The target here is the nitrogen fixation protein NifQ from Hyphomicrobiales, possibly one domain of it, a protein associated with supplying molybdenum for nitrogenase. Its sequence is: MQENRAESQVTAARSSSLDEASPSLASSSTEGRDVGIEFYRLLVGCDPTDADLTDDRDFDRHVLASVLSIAAMDGGPLSEKVGLVEQELDQLRAKYFPSGPVWPVARTTKPGLTYEDEIIMVRDLLLAQRSTEGEVSRWLAAMIARRAMEANHLWEDLGLRQRAELSRLLTRHFAPLAARNTKNMRWKRFIYRTLCEDDGLVMCTTPVCTQCNDFDLCFGEESGESRMAERRREFMRDVEEHVKAASH

The binder is a minibinder of 63 residues, built mainly from helices. The starting design is: SKALQRLIYLTRYLAESYGNIEEFRKVLEKAKKILEKVKEGKRDEEAIKKVIEEQIELLKKYQ

Folding the sequences together gives this model.
Amino acid sequence: MQENRAESQVTAARSSSLDEASPSLASSSTEGRDVGIEFYRLLVGCDPTDADLTDDRDFDRHVLASVLSIAAMDGGPLSEKVGLVEQELDQLRAKYFPSGPVWPVARTTKPGLTYEDEIIMVRDLLLAQRSTEGEVSRWLAAMIARRAMEANHLWEDLGLRQRAELSRLLTRHFAPLAARNTKNMRWKRFIYRTLCEDDGLVMCTTPVCTQCNDFDLCFGEESGESRMAERRREFMRDVEEHVKAASH
Amino acid sequence: SKALQRLIYLTRYLAESYGNIEEFRKVLEKAKKILEKVKEGKRDEEAIKKVIEEQIELLKKYQ
Repeated sequence: MQENRAESQVTAARSSSLDEASPSLASSSTEGRDVGIEFYRLLVGCDPTDADLTDDRDFDRHVLASVLSIAAMDGGPLSEKVGLVEQELDQLRAKYFPSGPVWPVARTTKPGLTYEDEIIMVRDLLLAQRSTEGEVSRWLAAMIARRAMEANHLWEDLGLRQRAELSRLLTRHFAPLAARNTKNMRWKRFIYRTLCEDDGLVMCTTPVCTQCNDFDLCFGEESGESRMAERRREFMRDVEEHVKAASH
Repeated sequence: SKALQRLIYLTRYLAESYGNIEEFRKVLEKAKKILEKVKEGKRDEEAIKKVIEEQIELLKKYQ
């Protein structure tokens, strides 16, 4: 039972884990990016950086295309990576991307999806907080919940260009929830804090800064460079405050 | 169950907020093991409630 295939463990982060590696179809080091960018172009007709997002309908297409593209970069059946059954993906394609060719992505042969409890809890929170009618917010609730299981910032795992696009997405489609993030907390942290609070667990409103300075803890940049530095600052502030309180 | 739901979202909140602090890492590993056993059909309600209490007590210490 300990006989792991070491290559499958390592190659889970690479595209070669399930397939025999064919030679790279493109020169190399951009392999995952090329898949995502090419799928986005197939869906939208331009590069993500060139998308005109002034119109809310174009923004919705951009969000859907972004999530589909980042999930396609992960490999495996697309439905499993975005949290929609194949029928829902077909409906999404028919409604938002009807003129394109067949999508060059893996499809599952399994009937339906097995949703873990964590995904269900996040999805149900989002579904309860919808502020737009129709299917897109229902699909996004499932897609956001599924992508929230990934390790990076939520906007990154949704394939978005920046955090501001996630804030716009949540304010447009899940306005009651977005309005509750009054301290502009990192979105994934805010979602799980909200689940705790809605269940009646008593949460400190300023957990690290207590009363003085919760800005760096709650509003820290969602860039990769600062995650460890921010937690270090959070901890040091708590230590300083507790030392001051104890010395009086 | 209610306790299981509480363990899930509290564990995720702590991982997102305090995952780099060693004391939290230790309690989060306990929670992860319990959650893995639940996926195997082995639910221990007393262990779930005990780990929740540990998480809450640790959180109070850092607030």

Structures and outcomes alike are computed: each verdict on binding comes from a model's prediction about the interface, and nothing is measured in the lab.

In the starting model, the binder lays its first helix along the target. Near the start of that helix, K2 and R6 form salt bridges with the target's D199. Q5, I8 and Y9 rest against M121, and Y9 also reaches L195, C196 and L201 and hydrogen-bonds to D199. Further along, R12 lies against E118 and Y192, Y13 sits among R189, Y192, R193, C196 and M203, and E16 lies over K188 and R189. Away from this helix, K39 pairs with E116 and Q63 touches C204. This design is the first incumbent, the best so far, and every mutation is judged against the incumbent of its moment.

Q: What happens to affinity for the target when K2R is introduced into the binder?
A: Affinity is predicted to fall, and by a large margin, so the incumbent stays. Position 2 is at the start of the first helix, where lysine forms a salt bridge with the target's D199. Arginine keeps that salt bridge, so lost charge is not the explanation. Instead the whole pose shifts: I8 leaves E118 and M121, and Y9 leaves L195. Perhaps arginine's larger head group seats the helix differently.

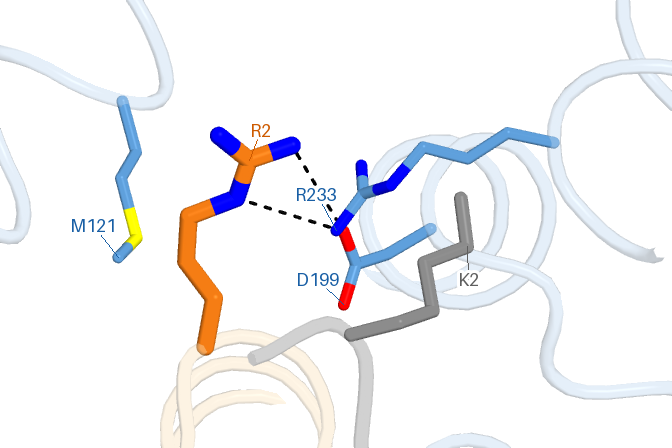
K2R, with the old binder laid onto the new pose, beside target residues M121, D199 and R233; the old side chain is gray, the new one orange and the target's residues blue. Throughout, dashed lines are the polar contacts of just the one model drawn; the text counts only contacts that most of the models share.

Q: Do E16L, K32D and K61N, made together, weaken or strengthen binding to the target?
A: They strengthen it, by prediction, and the triple mutant becomes the incumbent. Position 16 lies late in the first helix, where glutamate rests against the target's K188 and R189. Leucine keeps both neighbors and adds Y192, while the binder's Y13 gains a hydrogen bond to R189. Positions 32 and 61, in the second and third helices, have no steady contact with the target before or after. A likely reason is that a greasy side chain suits the ring of Y192, but the three mutations are never separated, so the credit stays shared.

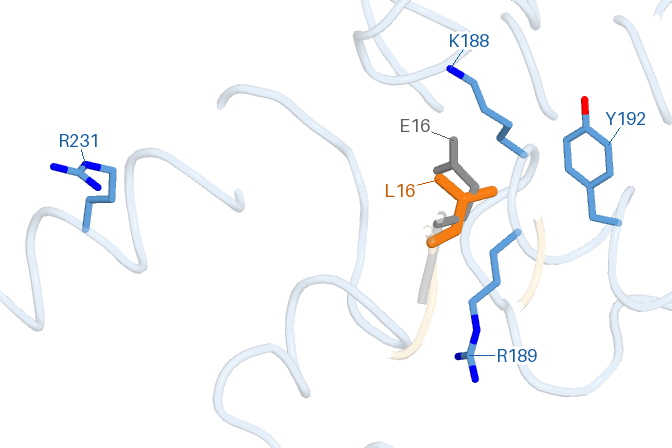
E16L beside target residues K188, R189, Y192 and R231.

Q: Is N20A likely to strengthen binding?
A: No, it probably weakens it; the predicted drop is plain, and the incumbent stays. N20 sits in the loop after the first helix, only grazing the target's N213 and D214. Alanine, small and nonpolar, has no steady contact at all. The pose also shifts, and Y13 loses its hydrogen bond to R189. Losing a polar side chain near polar residues may matter a little, though the shift makes the cause hard to pin down.

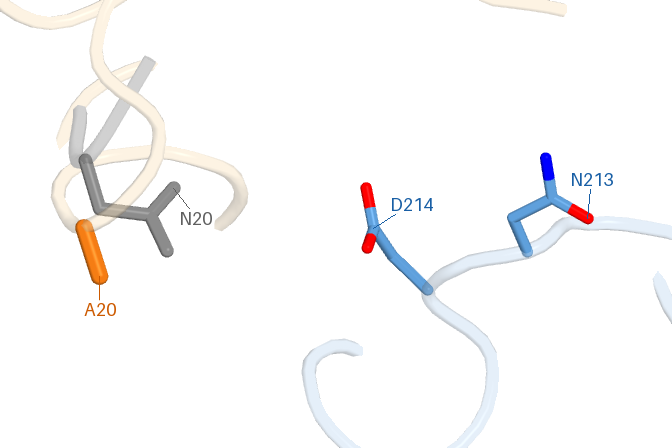
N20A beside target residues N213 and D214.

Q: I would appreciate it if you could let me know whether the L4W substitution tends to improve or spoil binding to the target.
A: It tends to spoil it, with a large predicted loss, and the incumbent stays. L4 is in the first turns of the first helix and has only slight contact with the target's D117. Tryptophan lies against F215 instead, and the binder adopts a different pose. One inference is that the big aromatic side chain finds an aromatic partner at the expense of the original arrangement.

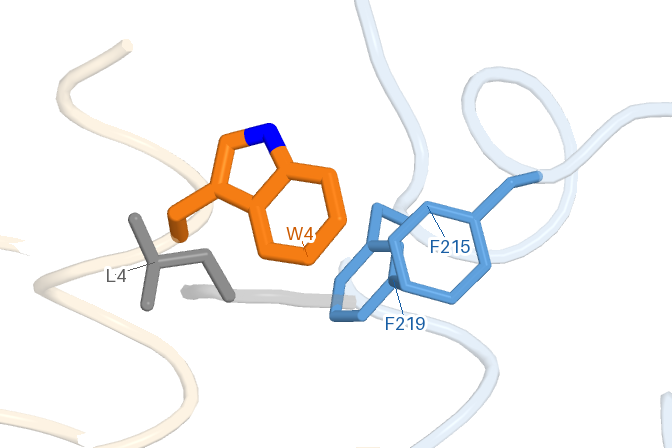
L4W, with the old binder laid onto the new pose, beside target residues F215 and F219.

Q: What happens to affinity for the target when Y13A is introduced into the binder?
A: Affinity is predicted to fall a long way, and the incumbent is unchanged. Y13, in the later half of the first helix, hydrogen-bonds to the target's R189 and R193 and lies against both, as well as Y192 and M203. With alanine, the model can no longer place the binder with confidence, so there are no new contacts to read. The likely reason is size: alanine has neither the ring nor the hydroxyl to fill that place.

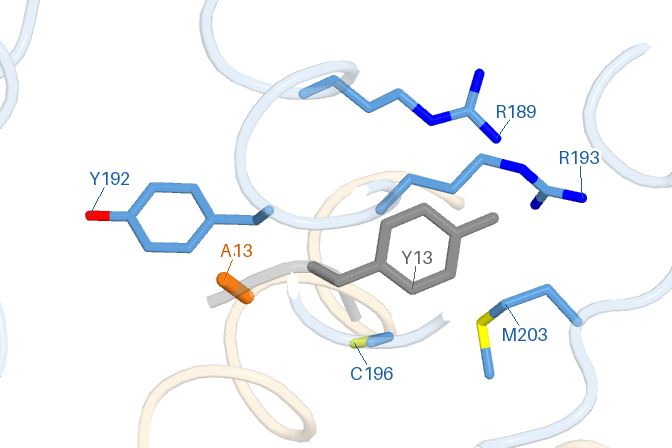
Y13A, with the variant laid onto the earlier design's pose, beside target residues R189, Y192, R193, C196 and M203.

Q: Does Y13R weaken or strengthen binding to the target?
A: It weakens it, with a large predicted loss, and the incumbent stays. The tyrosine being replaced is the same one, set between R189 and R193 and against Y192 and M203. Arginine is long enough to reach, yet the predicted placement again becomes unreliable. A plausible reason is charge: a positive side chain is brought up to two positive target residues, and the aromatic ring is gone.

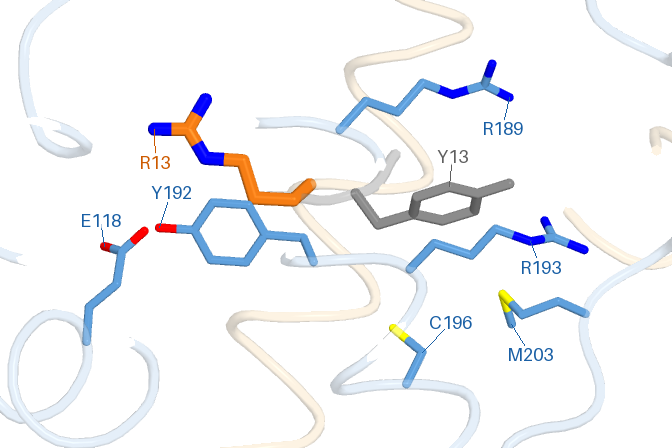
Y13R, with the variant laid onto the earlier design's pose, beside target residues E118, R189, Y192, R193, C196 and M203.

Q: Is the combination of L4F, R12K and N20K likely to strengthen binding?
A: No, it is probably neutral; the prediction is about level, and the incumbent is kept. At position 4, phenylalanine settles against the target's D117, which leucine only grazed. At position 12, mid-helix, arginine has a salt bridge with E118 and lies against Y192, with the like charge of K188 nearby; lysine keeps only Y192. In the loop, K20 rests against L217. Gains at the ends may offset the loss in the middle, but nothing here separates them.

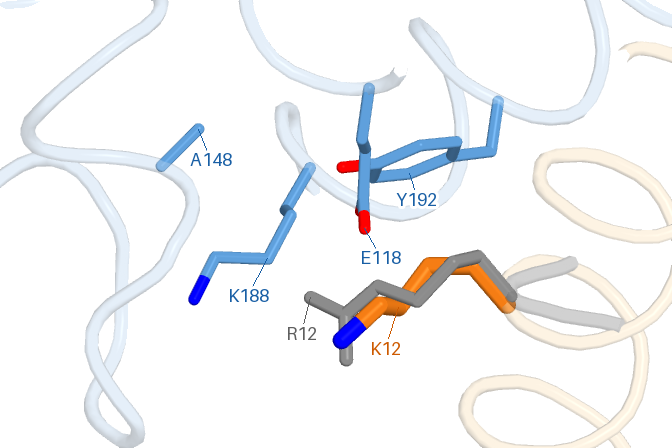
R12K beside target residues E118, A148, K188 and Y192.

Q: I would appreciate it if you could let me know whether the Y9F substitution tends to improve or spoil binding to the target.
A: It tends to spoil it, by a plain predicted margin, so tyrosine stays at position 9. This residue faces the target from the middle of the first helix, resting against M121, L195, C196, D199 and L201 and hydrogen-bonding to D199. Phenylalanine holds M121 and L195 and meets Y192, but loses the rest as the pose shifts. One inference is that it suits the site poorly because it keeps the bulky ring with no polar group to offer D199.

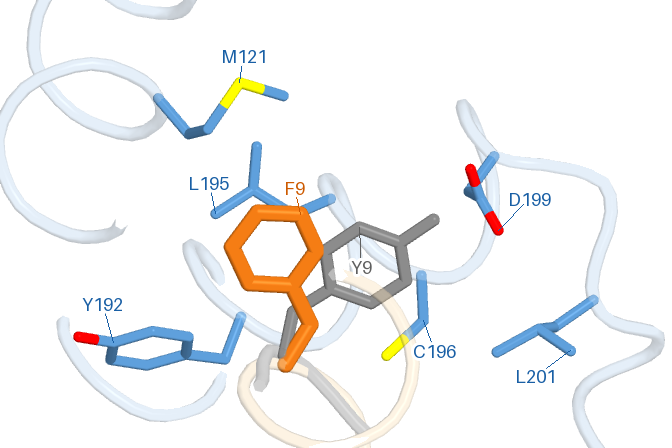
Y9F beside target residues M121, Y192, L195, C196, D199 and L201.

Q: What happens to affinity for the target when K2E, L4I and L16F are introduced into the binder together?
A: Affinity is predicted to fall sharply, and the incumbent stays. At position 2, glutamate has no steady contact where lysine had its salt bridge with the target's D199. I4 grazes D117 just as leucine did, and F16 keeps leucine's neighbors K188, R189 and Y192. Elsewhere, R6 loses its hydrogen bond to the backbone of D199 and L10 leaves C196. The likeliest suspect is K2E, which sets a negative charge near a negative residue, though the trial does not isolate it.

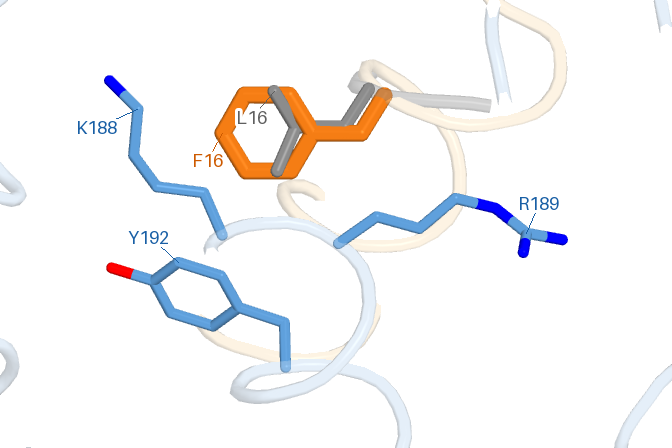
L16F beside target residues K188, R189 and Y192.

Q: Do Y9W, L16Q and Y62M, made together, weaken or strengthen binding to the target?
A: They weaken it, with a large predicted loss, and the incumbent is retained. Y9 has its broad set of neighbors around M121 and D199, L16 lies against K188, R189 and Y192, and Y62, in the third helix, only grazes Q211. The model cannot settle on a placement for the mutant, so no replacement contacts can be described. Tryptophan's extra bulk and glutamine's polarity are both possible causes, and the trial cannot tell them apart.

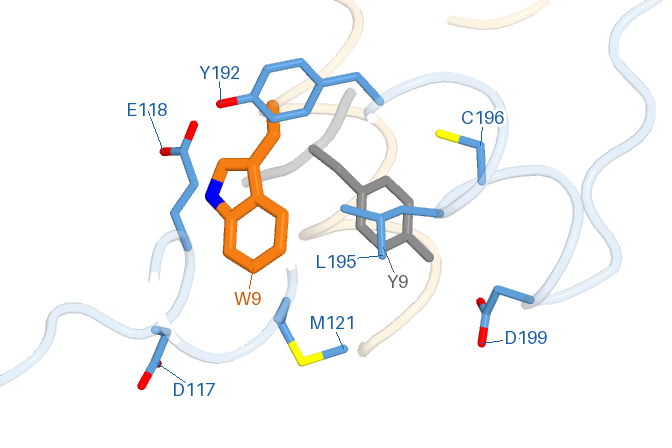
Y9W beside target residues D117, E118, M121, Y192, L195, C196 and D199.

Q: Is L59D likely to strengthen binding?
A: No, it probably weakens it, and the predicted loss is large; the incumbent stays. L59 is in the third helix, resting against the target's M203. With aspartate, the predicted placement is no longer dependable. A reasonable inference is that a short, charged side chain is a poor partner for nonpolar methionine.

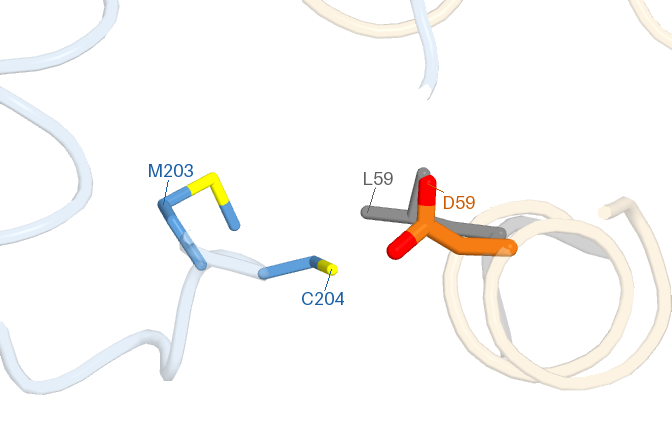
L59D, with the variant laid onto the earlier design's pose, beside target residues M203 and C204.

Q: I would appreciate it if you could let me know whether the A15R substitution tends to improve or spoil binding to the target.
A: It tends to improve it, by prediction, and the mutant becomes the incumbent. Position 15 is in the first helix, but neither alanine nor arginine makes steady contact with the target there. Around it, Y9 comes to rest against Y192, while R12 moves off E118. Those small exchanges do not clearly explain the gain, so the reason stays open.

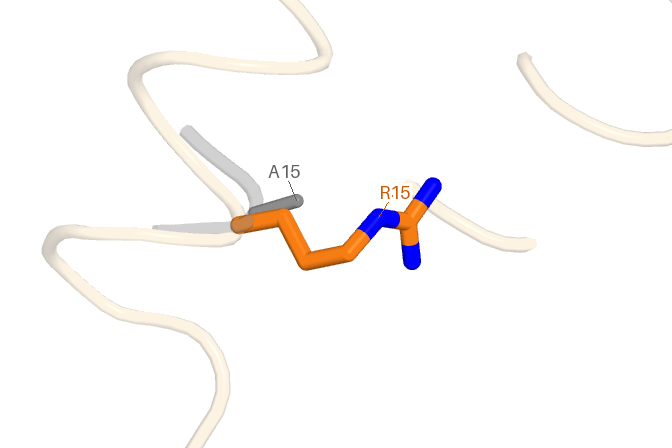
A15R, where no target residue is close enough to be drawn.

Q: What happens to affinity for the target when S17L is introduced into the binder?
A: Affinity is predicted to fall, plainly but not drastically, and serine is kept. S17, at the end of the first helix, hydrogen-bonds to the target's R189 and lies against it. Leucine still lies against R189 and adds P207, and the backbone of L16 picks up a hydrogen bond to R189, but Y13 no longer rests on that arginine. The likely cost is that leucine's side chain cannot hydrogen-bond.

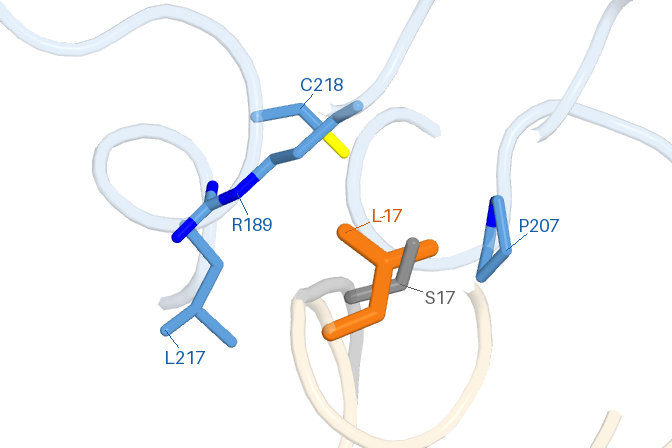
S17L beside target residues R189, P207, L217 and C218.

Q: Does L59E weaken or strengthen binding to the target?
A: Neither; the prediction is about steady, and the incumbent stays. In this incumbent, L59 only grazes M203. Glutamate lies against C204 instead, and R6 gains contact with D199. L59D, tried on an earlier incumbent, fared far worse; glutamate carries the same charge on a longer side chain, so reach may be what makes it tolerable.

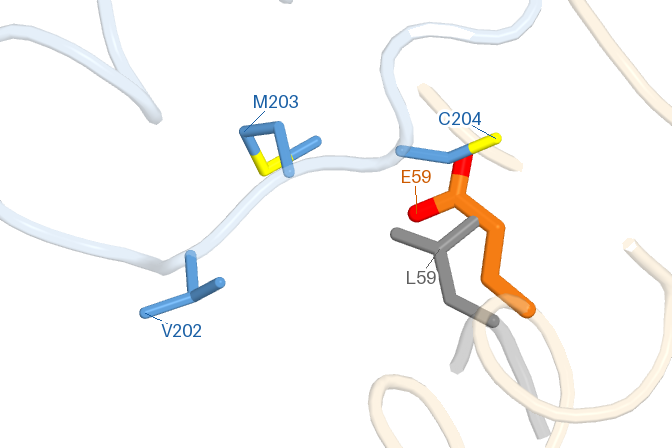
L59E beside target residues V202, M203 and C204.

Q: Is Y13D likely to strengthen binding?
A: No, it probably weakens it, by a large predicted margin, and tyrosine stays. Aspartate does form a salt bridge with the target's R193 and lies near Y192, C196 and M203, but all contact with R189 is lost. R6 also gives up its hydrogen bond to the backbone of D199, and Y9 leaves Y192, while L10 gains M203. It seems that a well-matched charge does not replace the tyrosine's larger, aromatic side chain.

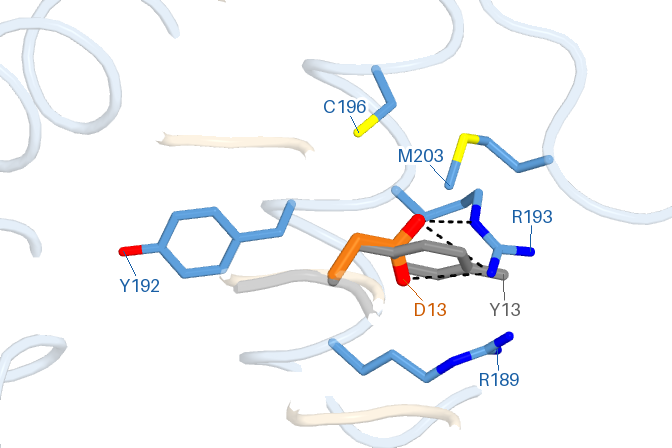
Y13D beside target residues R189, Y192, R193, C196 and M203.

Q: I would appreciate it if you could let me know whether the Y9I substitution tends to improve or spoil binding to the target.
A: It tends to improve it, by prediction, and the mutant is the new incumbent. Isoleucine gives up tyrosine's hydrogen bond to D199 and its contacts with Y192, D199 and L201. It keeps M121, L195 and C196, and R6 now rests against D199. The inference is that a compact, greasy side chain suits this mostly nonpolar patch. Since Y9F also lacked the hydrogen bond and did worse, that bond alone cannot decide the matter; bulk may count too.

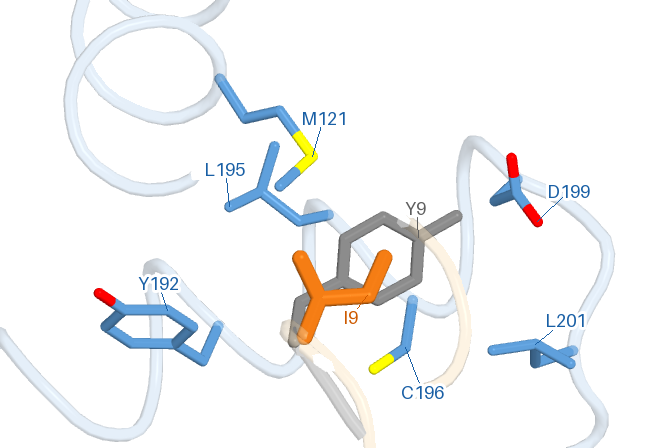
Y9I beside target residues M121, Y192, L195, C196, D199 and L201.

Q: What happens to affinity for the target when R6N, I9Y and R12W are introduced into the binder together?
A: Affinity is predicted to fall a long way, and the incumbent stays. R6 has a salt bridge with the target's D199 and a hydrogen bond to its backbone; R12 pairs with E118, hydrogen-bonds to the backbone of A148 and lies against Y192. The mutant has no dependable placement. I9Y alone would only restore the previous incumbent, which trailed by much less, so the larger part of the loss probably involves removing one or both arginines, whose positive charges face acidic residues.

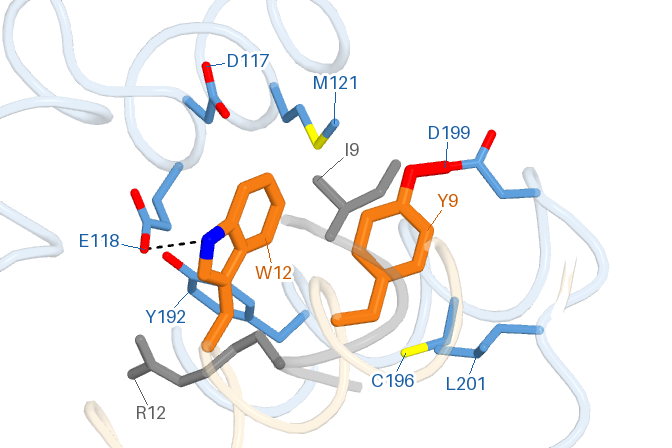
I9Y and R12W beside target residues D117, E118, M121, Y192, C196, D199 and L201.

Q: Which design is the overall best?
A: It is the one carrying E16L, K32D, K61N, A15R and Y9I, and its predicted binding is far better than that of the starting design. Its sequence is: SKALQRLIILTRYLRLSYGNIEEFRKVLEKADKILEKVKEGKRDEEAIKKVIEEQIELLKNYQ

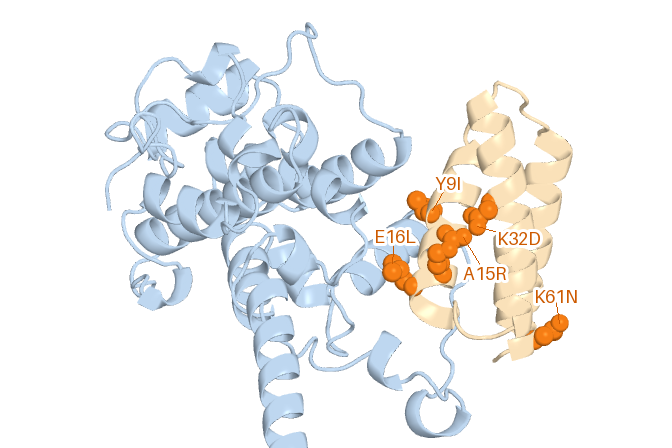
The whole final complex, with the target pale blue, the binder pale orange and the side chains that differ from the start shown as orange spheres.

Q: What does this target want from a binder?
A: The predictions favor a first helix that carries nearly all of the interface, with a different chemistry at each stretch.

Near its start, the target's D199 calls for positive charge. K2 and R6 supply it, but even K2R is predicted to cost a lot, so the lysine is worth keeping as it is. Removing the charge at position 2 or 6 appears only in combinations that do badly, which makes it suspect rather than proven. Position 4 is best left without tryptophan.

At position 9, beside M121, L195 and C196, the predictions favor compact isoleucine over tyrosine, and tyrosine over phenylalanine. Tryptophan there fails only in company. At position 12, arginine suits E118 and the backbone of A148; lysine appears in a neutral combination, so it may be tolerated, while tryptophan appears only in a poor one.

Position 13 gives the firmest lesson: keep tyrosine among R189, Y192, R193 and M203, since alanine, arginine and aspartate are each predicted to be far worse. At position 16, leucine beside K188, R189 and Y192 belongs to a winning combination, though its own share is unknown. Position 17 favors a small side chain that can hydrogen-bond to R189, and N20 is better kept than cut to alanine.

Beyond the first helix, position 59 near M203 and C204 accepts leucine or glutamate but not the shorter aspartate. A15R helps by prediction without touching the target, a reminder that visible contacts do not account for everything.